# Tuning a minibinder against a Microcystis DUF1822 protein

The surface this binder covers is a stretch of strands and neighbouring loops on a DUF1822 family protein from Microcystis. It carries many acidic side chains, a hydrophobic patch and a pair of lysines. An 84-residue minibinder lies across it, mainly using its second and third helices.

Target sequence: MKIQTFLEHFYLHDSGIDNYQYFPIEQQLILTIELPEPENIIGYLYFFGVKNLISDPDINQIQWGEQCNGVILNIAGSPSLDSLNEQIEILLEVVDYPEKIKTVFVLNFLAFDIKWIPLN

Starting binder: MSEREEILEKLREAGERLERDAAEATNEADKEDVAFLAEEYAELREEVLERVRAGESLFEQARRKIRQFNYHLRKYKQRARRRR

Modelled complex:
């Protein structure tokens, strides 16, 4: 299934992000997601074959959970020059609770597959 | 109930949850967090009322803002439980 098609049918906008884990050797990005409805649905959103991951600003400095939580403002896939991969863009608004600062991060990467694994 | 009324009901419910959580905030960290969330709710309320007043084309934007606020309120409640 194309990631673009998955994202068009699996509504992730306004979902919470509790954690972000990037494994470059495995080419895997895992987002811990709280769906907005129905309540209490938490799961993992996996991206496979992740290449050319860029974040602006640098998202690796975020301390997820205790100090920072985020929401997905937008997530979409589009065609890439490589027919096997798709270009993924994610806009995240992250709140730093001690500093009371909201920052919008723009993530861009290539991937060839996506999977949702609910935890509950 | 109309879509307009449903959106305003969700906004009211979010405010009532915040008020209940704020009443239980006794330590300094929780008080700071609820103060921040109260400011966020005030902005949310203005944004939602403006969008609902502007028309049906903006109802989904209003719903999205409420959902985003509710997530942050849930995370506050989890942090407050851990601090107690």

All structures and binding changes here are computed, and none has been checked by experiment.

At the start, the binder's helix 3 runs past target D14, D18, E34 and V71, while helix 2 meets target V95, Y97, K100 and K102. Each mutant alters the binder, starting from the best design so far, and is compared with that design.

## 1. Y71N

Q: What does Y to N at position 71 do?

A: Predicted binding is weaker. On helix 3, the tyrosine rests against target G16, E34, N69 and V71 and hydrogen bonds to D18 and the I17 backbone. The smaller asparagine keeps only target V71, and new contacts elsewhere apparently fail to compensate.

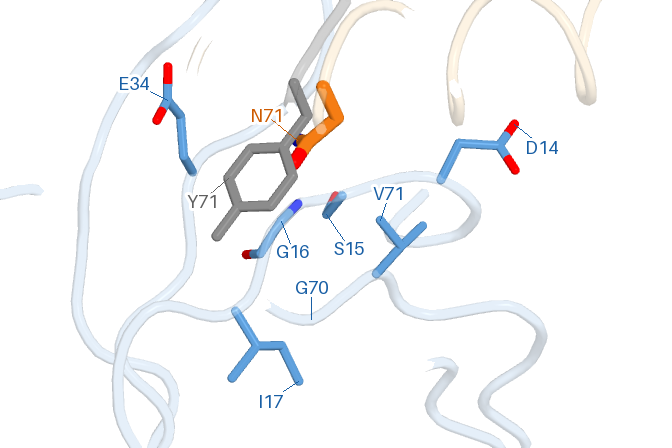
Y to N at position 71, with the old side chain gray, the new one orange and target residues, including I17, E34 and V71, blue. Throughout, dashed lines are the polar contacts of just the one model drawn; the text follows the consensus of the predictions, so the two can differ.

## 2. E32F

Q: How does E to F at position 32 fare?

A: It underperforms in silico. The helix 2 glutamate only grazes target K100, whereas phenylalanine lies against both P98 and K100. That added packing does not explain the decline.

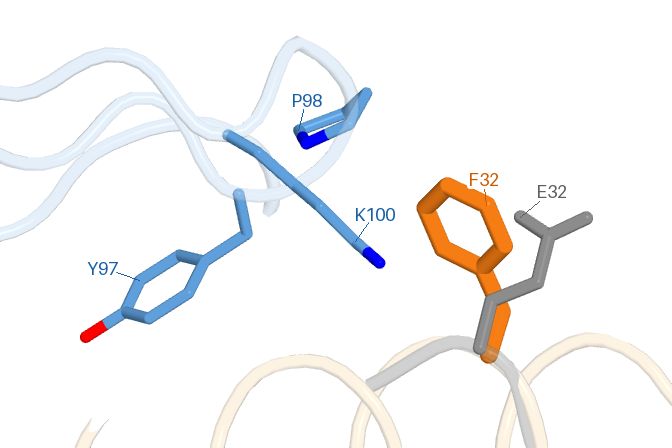
E to F at position 32, near target Y97, P98 and K100.

## 3. Q68R and K75V

Q: What follows from Q to R at position 68 with K to V at position 75?

A: The mutant outperforms in silico and becomes the best design so far. On helix 3, arginine turns a hydrogen bond with target D14 into a salt bridge and extends the packing to L73. Valine gives up salt bridges to target D18 and E34 but reaches Y97. Either substitution could be responsible.

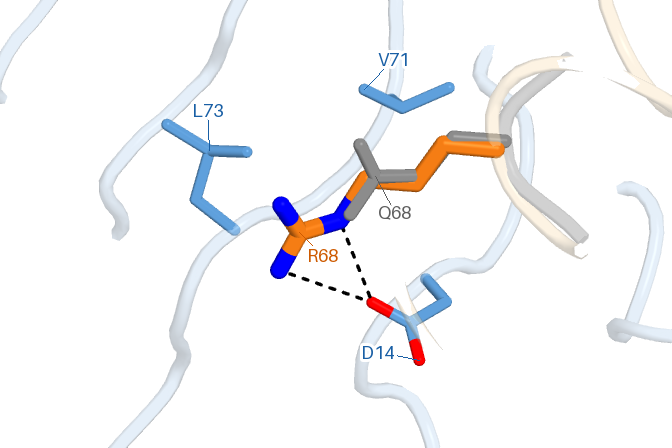
Q to R at position 68, near target D14, V71 and L73.

## 4. R17N and R68K

Q: What about R to N at position 17 plus R to K at position 68?

A: Predicted binding is much weaker. Position 17, on helix 1, loses its salt bridge to target E37. The lysine pairs with target E93, leaving D14 and L73. Both losses may matter.

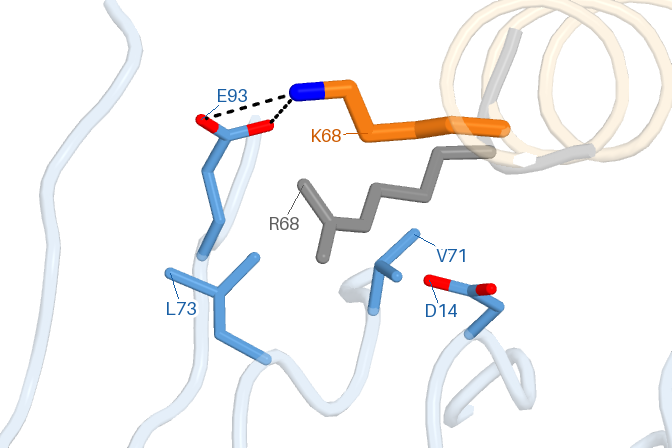
R to K at position 68, among target D14, V71, L73 and E93.

## 5. R68N and Y71M

Q: How do R to N at position 68 and Y to M at position 71 perform together?

A: They underperform in silico by a wide margin. The original pair provides a salt bridge to target D14, hydrogen bonds and packing around V71. The mutant cannot be placed reliably on the target, so its contacts are unknown.

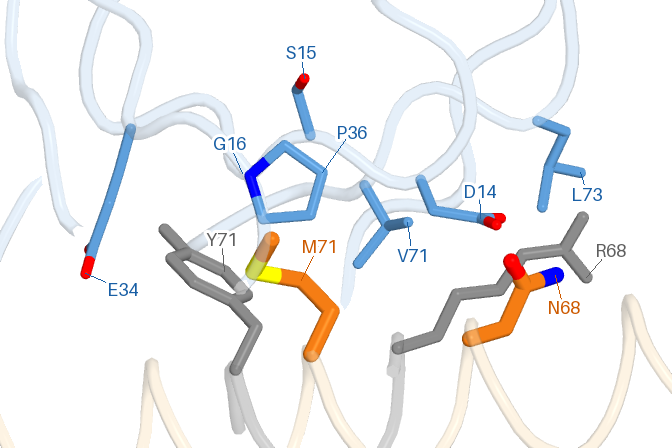
R to N at position 68 and Y to M at position 71, with target D14, E34 and V71.

## 6. H72L

Q: What happens with H to L at position 72?

A: The mutant underperforms in silico. Leucine still touches target V95 from helix 3, but can hydrogen bond to Y97 only through its backbone. Next door, binder Y71 loses its bond to the target's I17 backbone.

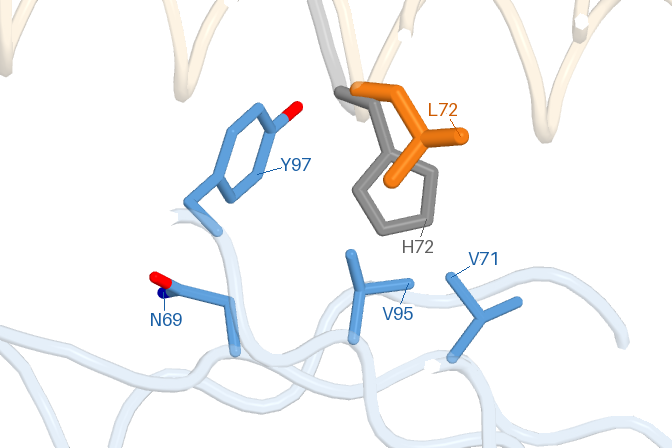
H to L at position 72, beside target V95 and Y97.

## 7. H72S

Q: And H to S at position 72?

A: Predicted binding is weaker. Serine loses target V95 and scarcely reaches Y97, while binder Y71 loses its bond to target I17 and its packing against N69. Histidine may suit this spot because it offers both bulk and polarity.

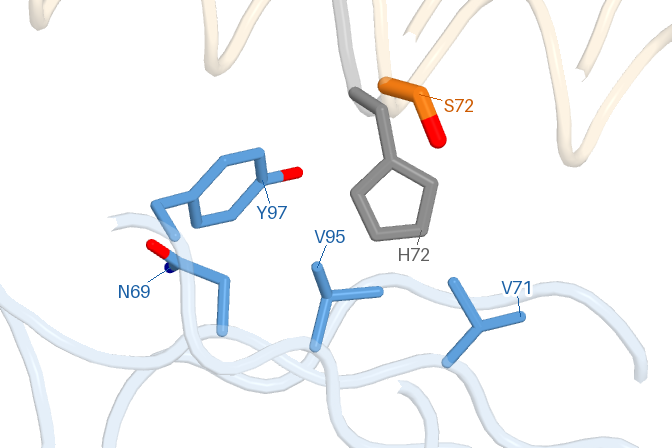
H to S at position 72, beside target V95 and Y97.

## 8. E40Q and R68K

Q: What comes of E to Q at position 40 with R to K at position 68?

A: The pair underperforms heavily in silico. On helix 2, a salt bridge to target K102 becomes a hydrogen bond. The lysine again leaves target D14 for E93, and sits near the like charge of K102. Both mutants carrying it fare badly, hinting that arginine's broad charged tip fits better, though neither isolates the substitution.

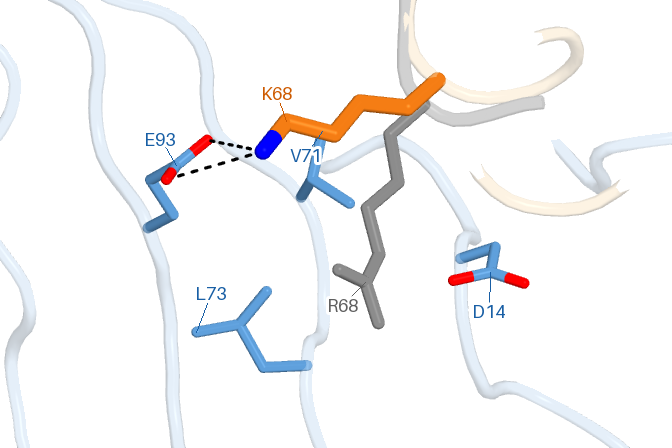
R to K at position 68, with target D14, V71, L73 and E93.

## 9. Q78R

Q: What does Q to R at position 78 change?

A: Predicted binding is stronger, and the substitution carries forward. Glutamine has no lasting target contact, but the longer, positive arginine reaches from helix 3 to form salt bridges with target D18 and E34, the likely source of the gain. Binder E43 also pairs with target K102.

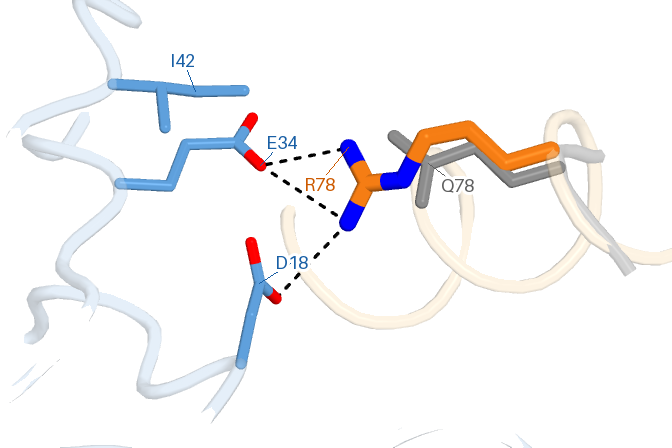
Q to R at position 78, near target D18 and E34.

## 10. F36I and R82K

Q: How does F to I at position 36 fare alongside R to K at position 82?

A: Far weaker binding is predicted. On helix 2, isoleucine keeps target Y97 and K100 but trades V95 for P98, and nearby binder glutamates shift toward target K100. At the end of helix 3, the salt bridge to target E66 disappears. Losing the aromatic ring may matter, but the effects are entangled.

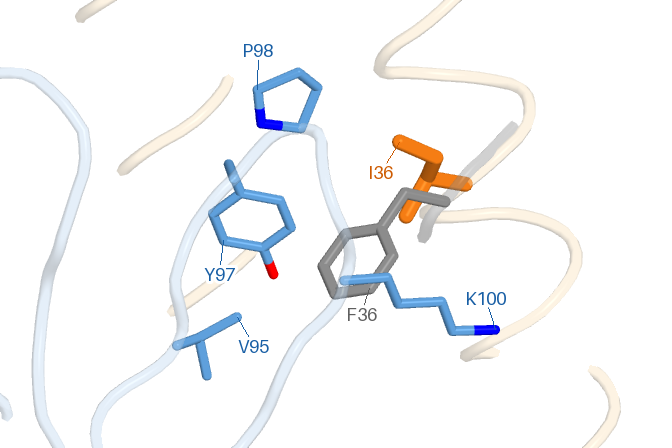
F to I at position 36, by target V95, Y97, P98 and K100.

## 11. R17A and H72Y

Q: What results from R to A at position 17 and H to Y at position 72?

A: This mutant underperforms in silico. Tyrosine adds packing against target G70 and hydrogen bonds to E93, though only its backbone bonds to Y97. Alanine drops the salt bridge to target E37. The losses may outweigh the new contacts.

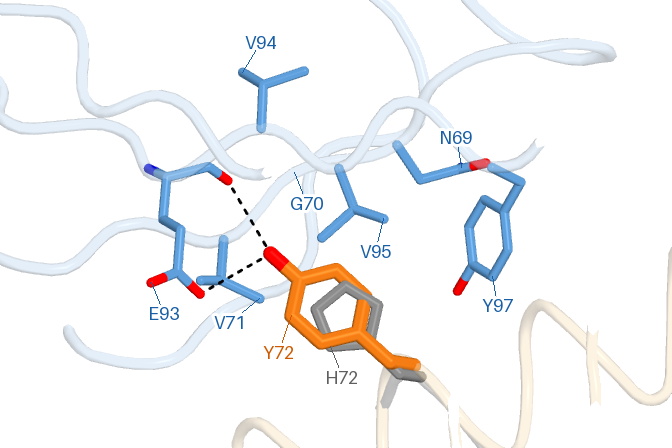
H to Y at position 72, among target G70, E93, V95 and Y97.

## 12. E28P

Q: What is the effect of E to P at position 28?

A: Predicted binding is about the same, and the substitution is not kept. Neither residue makes a steady target contact from this helix 2 position, which probably explains the tolerance.

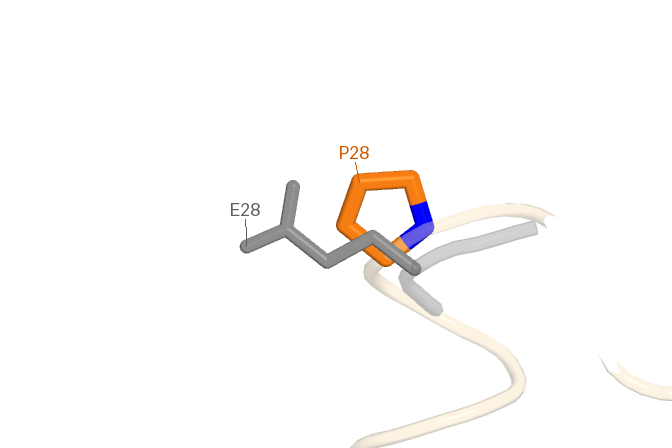
E to P at position 28, with no target residue close enough to draw.

## 13. R74H and R79L

Q: What about R to H at position 74 with R to L at position 79?

A: The mutant underperforms sharply in silico. On helix 3, histidine replaces salt bridges to target E34 and E37 with a hydrogen bond to E34. Leucine touches target E66 and Y97 but loses the bond to the E66 backbone. Removing positive charge beside these acids is a plausible cause.

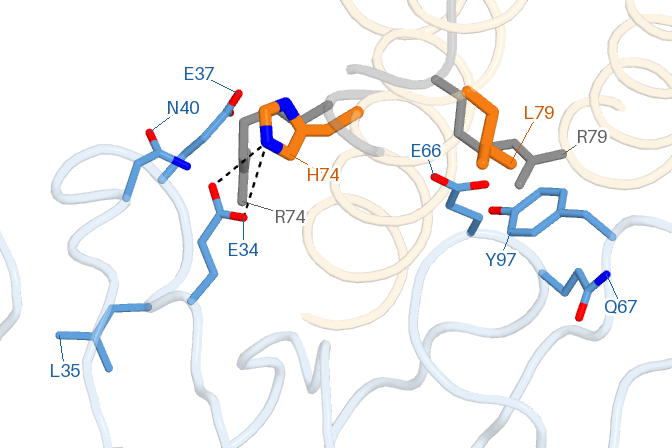
R to H at position 74 and R to L at position 79, with target E34, E37, E66 and Y97.

## 14. R74Y

Q: How does R to Y at position 74 perform?

A: Predicted binding is much weaker. Tyrosine leans on target E34 and hydrogen bonds to it, but the salt bridges vanish, as do contacts elsewhere with target Y11, Y97 and K102. Changing this position alone is enough for a large drop.

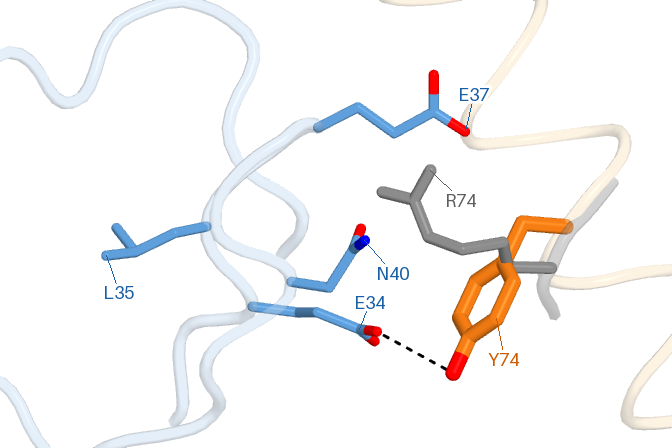
R to Y at position 74, near target E34, E37 and N40.

## 15. R74K

Q: And R to K at position 74?

A: The mutant roughly ties in silico, so arginine stays. Lysine loses target E37 but keeps the E34 salt bridge and hydrogen bonds to N40. Set beside histidine and tyrosine, this suggests that positive charge is what counts here.

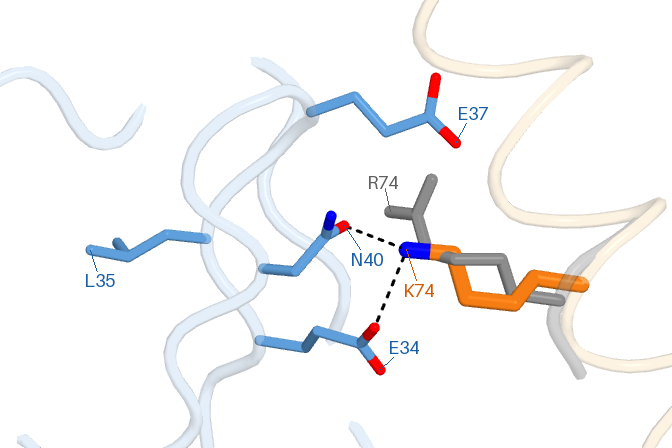
R to K at position 74, near target E34, E37 and N40.

## 16. F36W and E39R

Q: What happens with F to W at position 36 and E to R at position 39?

A: The pair outperforms in silico, and both helix 2 substitutions are kept. Tryptophan covers target V95, Y97 and K100, as phenylalanine does, while position 39 has no steady target contact before or after. Binder R67 gains packing against target P36, and some contacts with target K102 go. The larger ring or the added positive charge could help, but the contacts do not settle it.

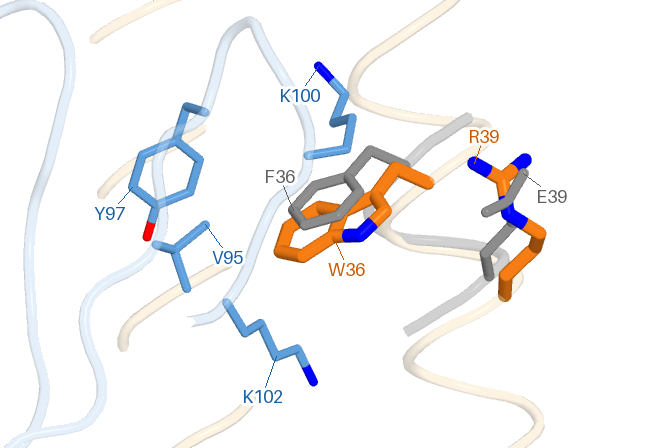
F to W at position 36 and E to R at position 39, with target V95, Y97, K100 and K102.

## 17. R82A

Q: What does R to A at position 82 do?

A: Predicted binding is essentially unchanged, and arginine remains. It now only brushes target G65, so alanine, which makes no steady contact, seems to have little to lose.

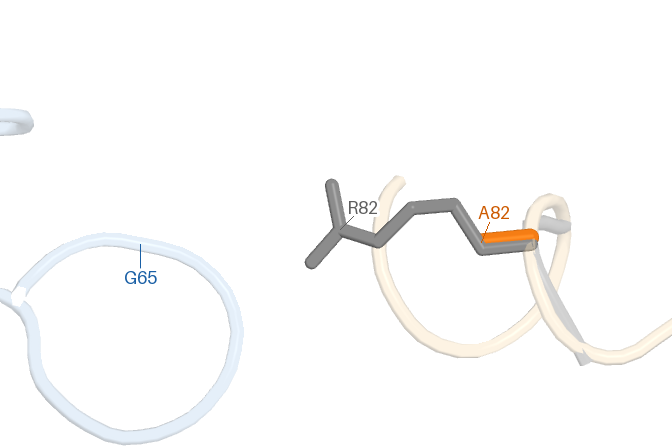
R to A at position 82, near target G65.

## 18. D33I and R78Q

Q: How do D to I at position 33 and R to Q at position 78 fare?

A: They underperform greatly in silico. On helix 2, isoleucine exchanges a salt bridge with target K100 for packing against Y97. Glutamine forfeits the bridges to target D18 and E34. Reversing the gain of mutant 9 probably contributes, though position 33 may share the cost.

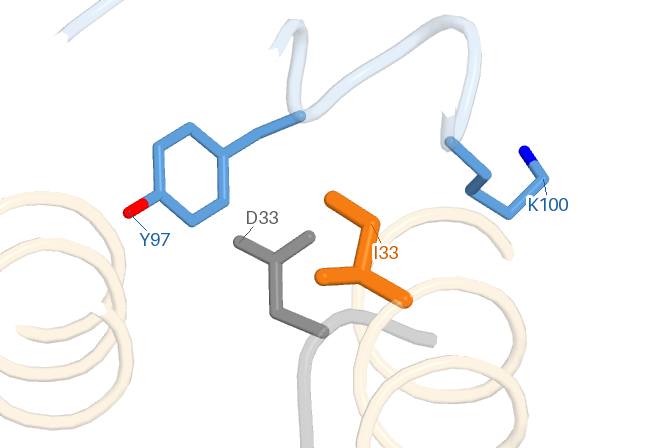
D to I at position 33, beside target Y97 and K100.

## What this target wants from a binder

The best design overall is mutant 16, with far stronger predicted binding than the start and a confidently modelled interface. Its new residues are W36, R39, R68, V75 and R78.

Final binder: MSEREEILEKLREAGERLERDAAEATNEADKEDVAWLAREYAELREEVLERVRAGESLFEQARRKIRRFNYHLRVYKRRARRRR

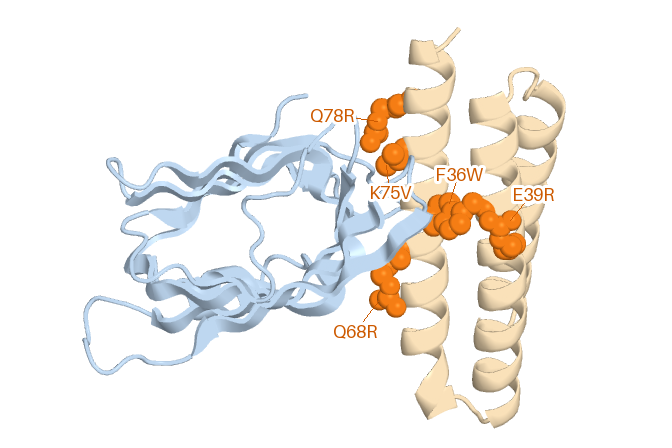
The final complex, with the target pale blue, the binder pale orange and side chains that differ from the start as orange spheres.

The predictions favor positive side chains along helix 3, facing the target's acids. The clearest cases are binder R78, against target D18 and E34, and arginine or lysine at binder position 74, against target E34. Binder R64, R67 and R68 gather around target D14, although the preference for R68 rests on paired substitutions and the other two are untested.

They also favor rings over the hydrophobic patch: binder Y71 on target V71, binder H72 by target V95 and Y97, and probably a large aromatic at binder position 36. Binder Y71 and H72 supply hydrogen bonds as well as packing.

The changes to avoid, by these predictions, are shrinking binder Y71, replacing H72 and neutralizing positions 74 or 78. The salt bridges from binder R17, D33 and E40 also look worth keeping, on less direct evidence. Extra packing alone is no guarantee, as phenylalanine at binder position 32 shows.